The target is a DinB-like domain-containing protein from Bacteroidota.

Target sequence: MKMKKNAVNALLSEYKKAILELQNVIRNISDENLALIADAETRDEDCKSIQTVLAHVVNSGYGYCVYIRNSKNDTAERPQKLIRKSAEDYITDLNTVLQFTDETFKEIYDEDLERFSEPEKMKTSWGQFYDIEQLFEHAIVHILRHRRQIENFKTKLAI

Starting nanobody, numbered sequentially along the chain: QVQLQESGGGLVQAGGSLRLSCAASGSTFSSYNMGWYRQAPGKQRELVAVIMNRFTLYADSVKGRFTISRDNAKNTVYLQMDSLRPEDTAVYYCNALNTKNPNEQYWGQGTQVTVSS

Here is the predicted structure of the unmutated complex.
């Protein structure tokens, strides 16, 4: 009987914390500064500006949930990626990602987090096989890495 | 399609309290995350509170003063607002977000809250 959610709740609390910290970093960035090209030399179009990094983070957040839902035959589609003009719109998007994530984990218990054989894991578009715990550990670090990237862009842009 | 109707707004002195209600109709209420947002004149709409399965999210400016709650039997979400300040003056909007499709969300028409000094 799958009754416990202690590890699930701890994992989602860290995810919530990562989202809130990212929102604080971007909260006062002007529309103009959001769109500034901070890395003109990157080959990754998602990494050129704070604006494009945030669009990528939001889209990835939905994507992690879609992997989990599809693995449980709860078919879901990733929302269309949107480029927002304001930091406040991205703060709202990140709140929506957290809500989508909370619902995705509604019927996930501690015993569901780990799997040890590849056929039981989710294959991602980047070639990795993850159980739910590995996927959301990746999701947390993904937010943390891009928060640091944005902090570096703010320093480079003197904002 | 979901229809949302806010009530309970009005004029109140600083330090006072109000309770906002949002009644939902049309679709299964349990399929939606419910929340409250507000918009002051000349400012962007901001999150006030969202009630989820395991989390309740509050704006920092309202923590400890506002409480969101939900009654699924009545298809209603509430916002209890205590220790009101003039900076809480805004139009308050109820929001319903589809938990399976985040592009599908609904807004009420809003209710005015005015906090006088």
């Amino acid at each position: 009987m799958k009754m416990k959610k202690n590890a699930v709740n701890a994992l989602l609390s860290e995810y919530k914390k990562a989202i809130l910290e990212l929102q604080n970093v971007i909260r006062n960035i002007s529309d103009e500064n959001l769109a500034l090209i901070a890395d003109a030399e990157t080959r990754d179009e998602d990494c050129k500006s704070i604006q494009t990094v945030l669009a990528h983070v939001v889209n990835s957040g939905y994507g992690y949930c879609v992997y989990i839902r599809n693995s449980k035959n709860d078919t879901a589609e990733r929302p269309q990626k949107l480029i927002r003009k304001s930091a406040e719109d991205y703060i709202t998007d990140l709140n929506t990602v957290l809500q989508f994530t909370d619902e995705t984990f509604k019927e996930i218990y501690d015993e569901d987090l780990e799997r040890f054989s590849e056929p039981e894991k989710m294959k991602t578009s980047w070639g990795q096989f993850y159980d739910i715990e590995q996927l959301f550990e990746h999701a947390i670090v993904h937010i943390l890495r891009h928060r640091r990237q944005i902090e570096n862009f703010k320093t480079k842009l003197a904002i | 399609q979901v229809q949302l109707q806010e009530s309970g707004g009005g004029l109140v002195q600083a330090g006072g309290s109000l309770r906002l209600s949002c009644a939902a109709s049309g679709s299964t209420f349990s399929s939606y995350n419910m929340g409250w947002y507000r918009q002051a004149p000349g400012k962007q709409r901001e999150l006030v509170a969202v009630i989820m399965n395991r989390f309740t999210l509050y704006a920092d400016s309202v923590k400890g003063r506002f409480t969101i709650s939900r009654d699924n039997a009545k298809n209603t979400v509430y916002l209890q607002m205590d220790s009101l300040r003039p900076e809480d003056t805004a139009v308050y909007y109820c929001n319903a977000l589809n938990t399976k499709n985040p592009n599908e969300q609904y807004w009420g028409q809003g209710t005015q809250v005015t906090v006088s000094s």

Every structure and outcome we discuss is a computed prediction that has not been verified by measurement.

## Mutant 1: F55D/P102W

Upon F55D/P102W, the complex is predicted to form far less readily. In the starting design, our incumbent, F55 in CDR2 rests against target L12, S13 and K16, while P102 in CDR3 nestles against target Y62, P79 and F100. The mutant has no reliable pose, so we can only infer that a charge suits the first patch poorly, or a bulky ring the second.

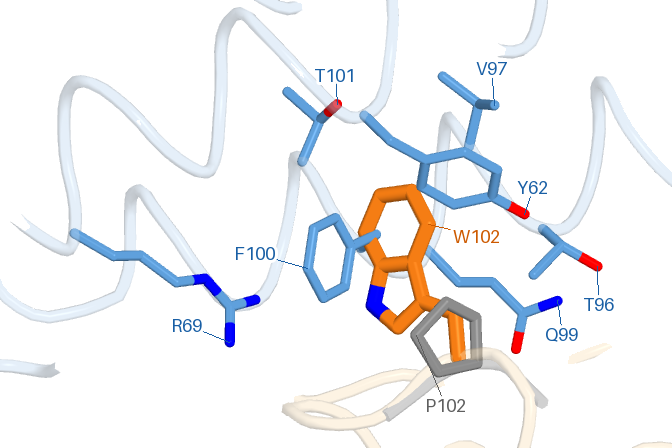
P102W overlaid on the earlier pose near target Y62, R69 and F100, with the old side chain gray, the new one orange and target residues blue. Dashes in these pictures mark polar contacts in a single prediction; only those that persist from model to model count as bonds in the text.

## Mutant 2: M52K/T99V

Predicted affinity after M52K/T99V stands below the incumbent's. The binder's M52, in CDR2, lies across target L98, Q99 and D102. Its T99, in CDR3, touches target E103 and makes a backbone hydrogen bond to target R69. Lysine brings a charge beside a leucine, and valine removes a hydroxyl, but without a trustworthy pose we cannot say which matters.

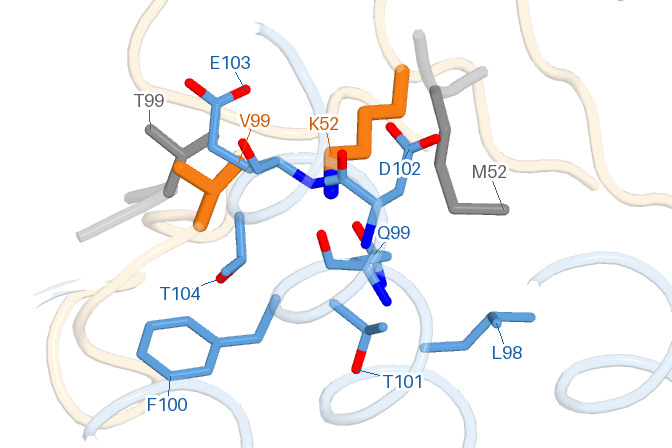
M52K/T99V overlaid on the earlier pose, beside target L98, Q99, D102 and E103.

## Mutant 3: L57F/T99I

For L57F/T99I, the computed consequence is a large loss in complex formation. The incumbent's L57, in CDR2, leans on target K16. Phenylalanine needs more room there, and isoleucine makes binder position 99 nonpolar beside target E103. The model cannot place this mutant with confidence, leaving the cause open.

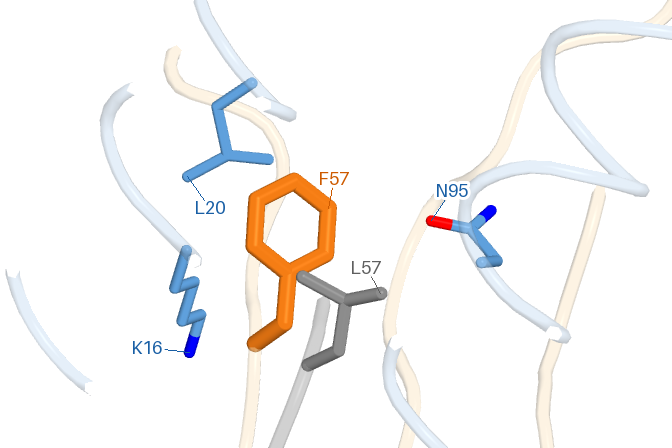
L57F with target K16, L20 and N95.

## Mutant 4: N33Q/M52Y

Relative to the incumbent, N33Q/M52Y greatly weakens the predicted association. The binder's N33, in CDR1, hydrogen-bonds to target Q99, which binder M52 also touches. Both replacements are larger, so crowding around that glutamine is plausible, though we have no dependable pose to check.

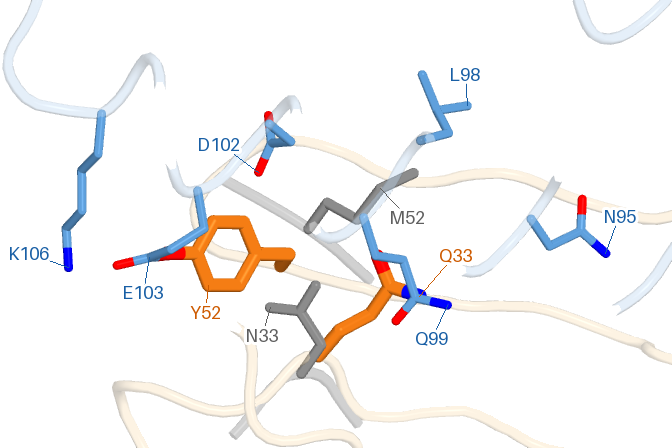
N33Q/M52Y overlaid on the earlier pose, near target L98, Q99 and D102.

## Mutant 5: N53I/N103I

With N53I/N103I, the modelled complex forms far more readily, and we have a new incumbent. In CDR2, binder N53 gives up side-chain hydrogen bonds to target D102 and E103. The isoleucine keeps the backbone bond to D102 and lies against target E103 and K106. In CDR3, binder I103 settles onto target P79, which the asparagine only grazed. Binder L47 loses contact with target N95.

Notice that charged side chains have hydrocarbon stems, which can host a nonpolar partner. Better packing may explain the gain, although we cannot divide it between the two mutations.

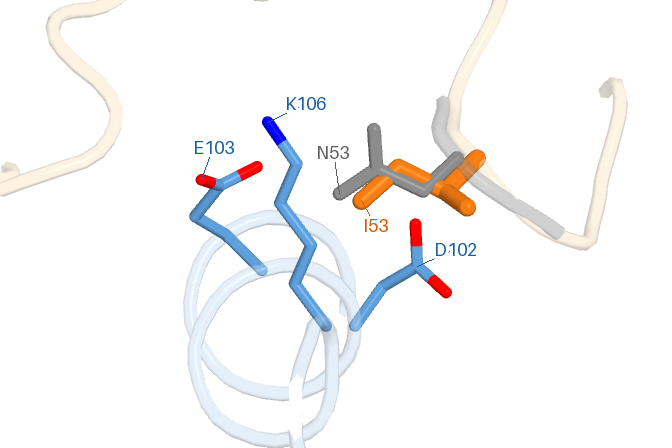
N53I beside target D102, E103 and K106.

## Mutant 6: M52H/T99R

After M52H/T99R, expected affinity falls far below the incumbent's. Histidine puts a polar ring where the binder's flexible methionine meets target L98. Arginine at binder position 99 could in principle pair with target E103, but it also brings positive charge toward target R69. No convincing pose emerges to test either idea.

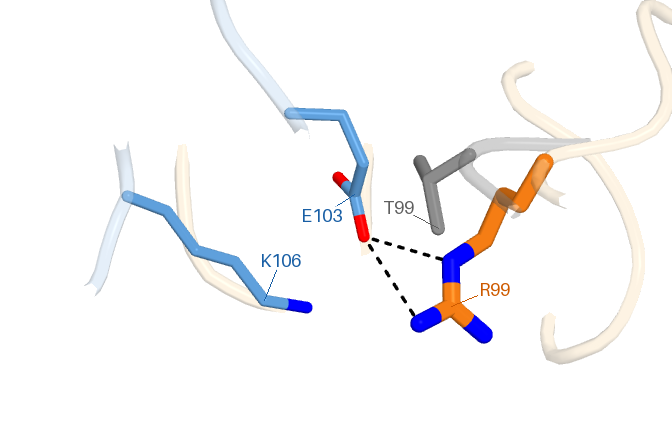
T99R with target E103 and K106.

## Mutant 7: R54H/L97N

The predicted effect of R54H/L97N on complex formation is a gain, and this mutant becomes the incumbent. Binder R54, in CDR2, had a salt bridge with target D102 and a hydrogen bond to target N9, but sat near the like charge of target K5. Histidine hydrogen-bonds to both K5 and D102 while staying against target L12 and F105, so relief of repulsion may contribute.

In CDR3, binder N97 keeps the leucine's contact with target T96 and now hydrogen-bonds to target Q99. Framework Y37 gains contacts with target T92 and N95, and framework R45 with target E88. Meanwhile, binder F55 leaves target L12 and S13, and binder L57 leaves target K16. The benefit belongs to the pair of mutations.

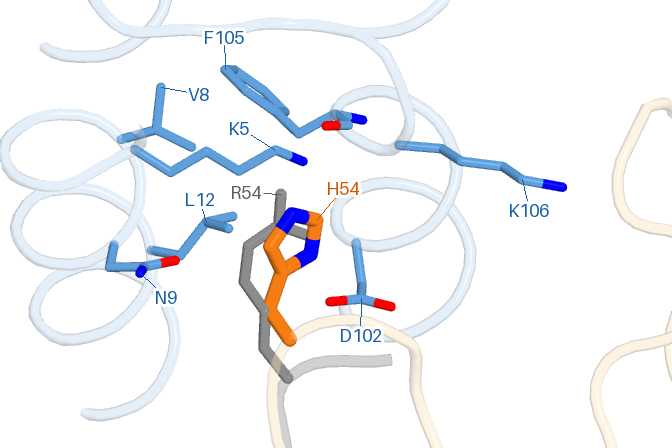
R54H among target K5, N9, L12, D102 and F105.

## Mutant 8: H54Q/F55M

Compared with the incumbent, H54Q/F55M sharply weakens the modelled association. Glutamine at binder position 54 still hydrogen-bonds to target K5, but loses target L12 and F105. The binder's F55 had been lying on target K16 and L98, whereas methionine meets target D102 instead. Binder M52 and N97 lose contacts too. Polar bonds here apparently cannot replace the packing of the two rings.

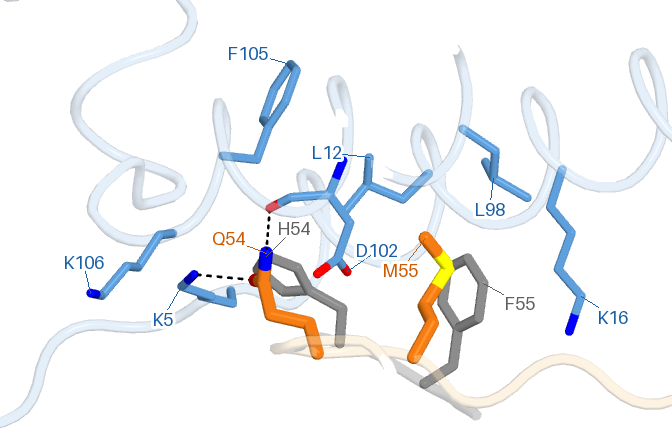
H54Q/F55M with target K5, L12, K16, L98, D102 and F105.

## Mutant 9: I53N/H54G

Upon I53N/H54G, the complex is expected to form less readily. The binder's restored asparagine makes only a backbone hydrogen bond to target K106, and the glycine hardly reaches that residue. The histidine's network with target K5, L12, D102 and F105 is gone. New hydrogen bonds, from binder N33 to target E103 and binder Q39 to target E88, seem insufficient compensation.

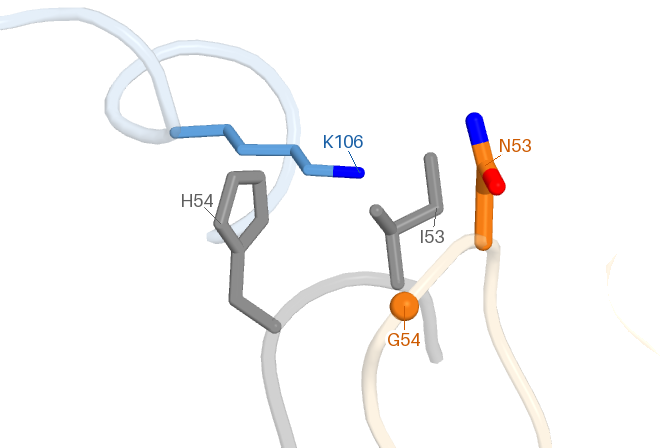
I53N/H54G near target K106, with the old binder overlaid on the new pose.

## Mutant 10: N33S/T99P

Computed affinity after N33S/T99P is lower than the incumbent's. Locally, little looks amiss: binder S33 adds a hydrogen bond to target Q99, and binder P99 keeps the contacts with target R69 and E103. Farther away, framework Y37 loses target T92 and N95, and framework R45 loses its backbone bond to target E88. A shift in how the nanobody sits may outweigh the added contacts.

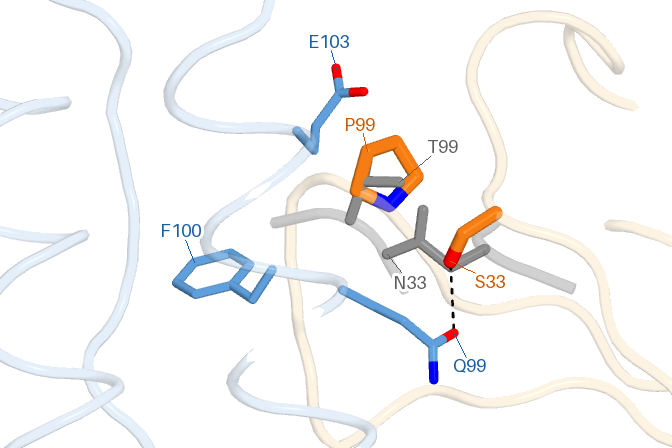
N33S/T99P beside target Q99, F100 and E103.

## Mutant 11: M52D/T99Y

For M52D/T99Y, the prediction is a large loss in complex formation, with no reliable pose. Aspartate places a negative charge where the binder's methionine touched target L98 and the acidic D102, while tyrosine adds bulk near target E103. Every replacement of M52 so far has fared poorly, though always alongside another mutation.

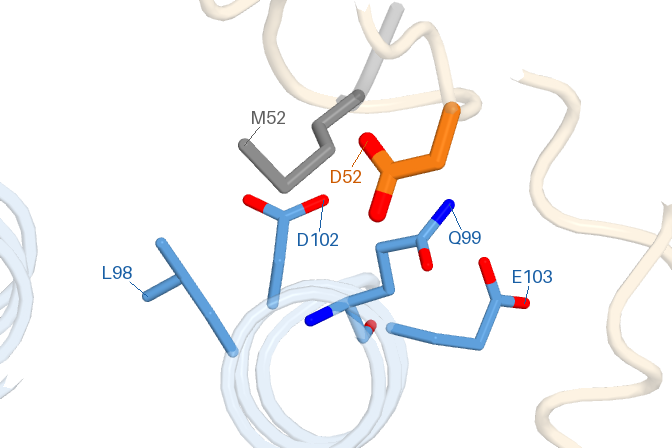
M52D overlaid on the earlier pose, near target L98, Q99 and D102.

## Mutant 12: M34S/T99Q

Against the incumbent, M34S/T99Q strengthens the predicted association and takes its place. In CDR1, binder M34 only brushed target Q99, whereas serine makes a backbone hydrogen bond to it. Since that bond uses the main chain, the smaller residue may help by letting the loop settle. Glutamine at binder position 99 preserves the contacts with target R69 and E103.

Binder Q44 stops packing against target E88, and binder K100 loses its salt bridge with target D74, so the contacts explain this gain only partly.

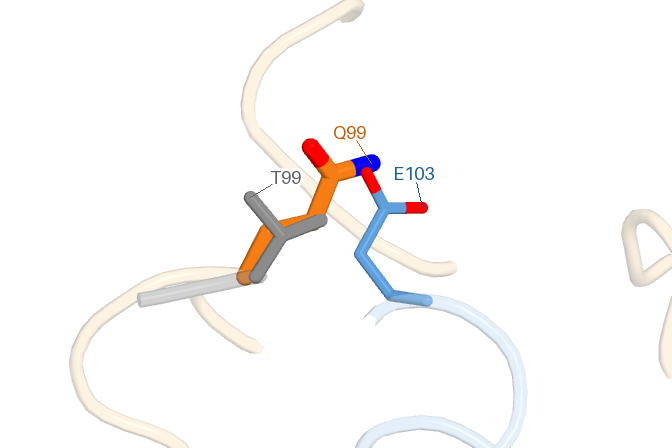
T99Q beside target E103.

## Mutant 13: I53M/F55Y

With I53M/F55Y, the modelled complex forms much less readily. Methionine at binder position 53 loses the backbone bond to target D102 and scarcely meets target E103. The binder's new tyrosine sits on target D102 and K106, away from the phenylalanine's partners, K16 and L98. Binder S34 and H54 also lose hydrogen bonds. Even conservative changes seem able to displace this loop.

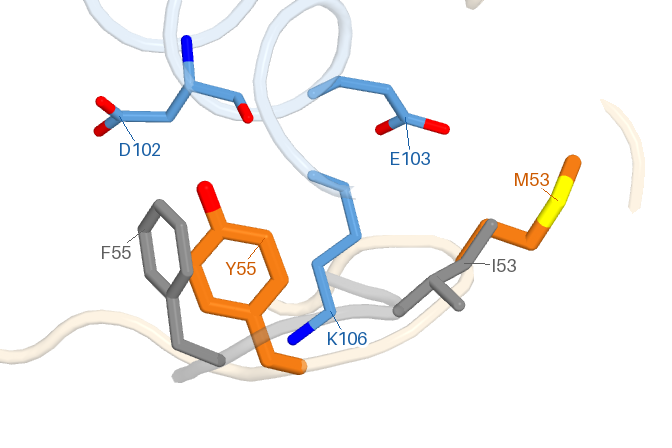
I53M/F55Y near target D102, E103 and K106, with the old binder overlaid on the new pose.

## Mutant 14: N97T/P102D

Predicted affinity after N97T/P102D lies well below the incumbent's. Threonine may be too short to keep binder N97's hydrogen bond to target Q99, and aspartate brings charge to the largely nonpolar patch of target Y62, P79 and F100. Both explanations remain guesses, since the pose is uncertain.

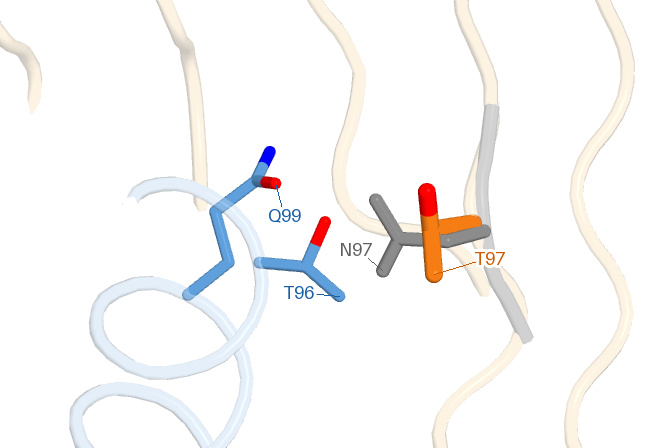
N97T overlaid on the earlier pose, beside target T96 and Q99.

## Mutant 15: P102R/I103T

The computed result of P102R/I103T is a large loss in complex formation. In the incumbent, P102 and I103 together cover target Y62, P79, L82 and F100. A long, charged residue and a small, polar one probably match that surface poorly, although no credible pose confirms it.

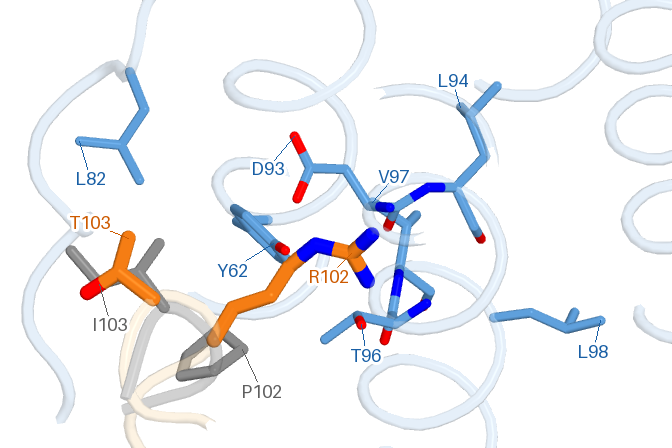
P102R/I103T overlaid on the earlier pose, near target Y62, L82 and T96.

## Mutant 16: V50A/I53R

Relative to the incumbent, V50A/I53R leaves the predicted association about the same, and we keep the incumbent. In CDR2, alanine gives up most of binder V50's contact with target Q99. Binder R53 retains the backbone bond to target D102 and forms a salt bridge with target E103, but sits beside the positive target K106. Binder K100 regains its salt bridge with target D74, while binder R45 loses one with target E88. Gains and losses may simply cancel.

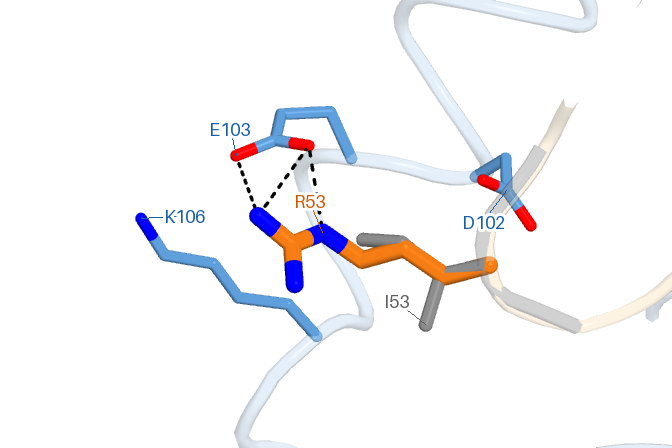
I53R among target D102, E103 and K106.

## Mutant 17: F55D/P102G

Upon F55D/P102G, the complex is predicted to form far less readily. Binder D55 abandons target K16 and L98 and ends up near the like charge of target D102. Glycine at binder position 102 only skims target Y62, losing P79 and F100. Binder N33, S34 and Y37 shed contacts as well. Lost packing in both loops, together with repulsion, is a likely explanation.

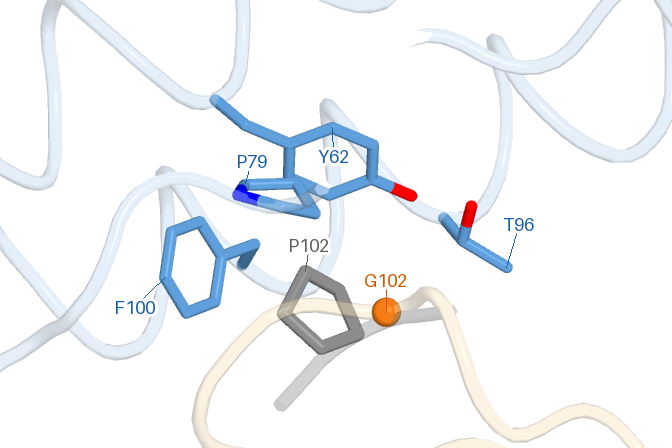
P102G with target Y62, P79, T96 and F100.

## What the target wants

The overall best is mutant 12, which carries M34S/N53I/R54H/L97N/T99Q/N103I. It has a confidently modelled interface and is predicted to bind far better than the starting design.

Final sequence: QVQLQESGGGLVQAGGSLRLSCAASGSTFSSYNSGWYRQAPGKQRELVAVIMIHFTLYADSVKGRFTISRDNAKNTVYLQMDSLRPEDTAVYYCNANNQKNPIEQYWGQGTQVTVSS

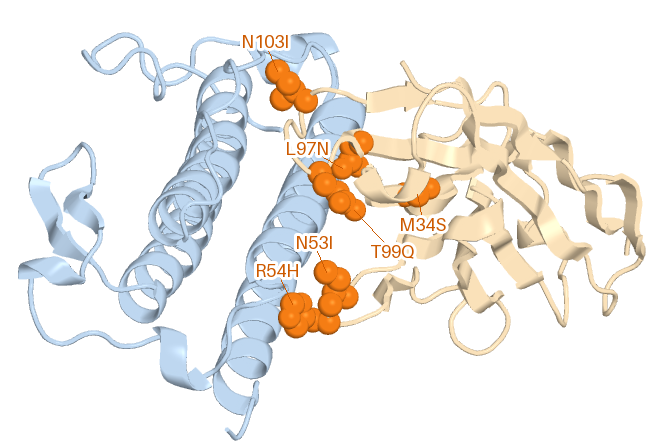
The final complex, with the target pale blue, the binder pale orange and side chains that differ from the start as orange spheres.

Because the mutations came in pairs, our lessons about single positions are inferences. In CDR2, the predictions favor a flexible, nonpolar M52 over target L98, Q99 and D102, and F55 against target K16 and L98. They favor histidine at binder position 54, which combines hydrogen bonds to target K5 and D102 with packing on L12 and F105. Binder position 53 suits isoleucine, or perhaps arginine, with its backbone bonded to target D102.

In CDR3, they favor compact, nonpolar P102 and I103 on the patch formed by target Y62, P79, L82 and F100, and glutamine at binder position 99 beside target E103. Target Q99 is a hub, best served by a small S34 and a hydrogen-bonding N97, with N33 and V50 packed alongside. The framework contributes too, with Y37 meeting target T92 and N95, and R45 pairing with target E88 and D89.

The predictions argue against charges or rings at binder position 52, acids near target D102, replacing the binder's F55 or P102, and buying a local hydrogen bond at the cost of packing elsewhere.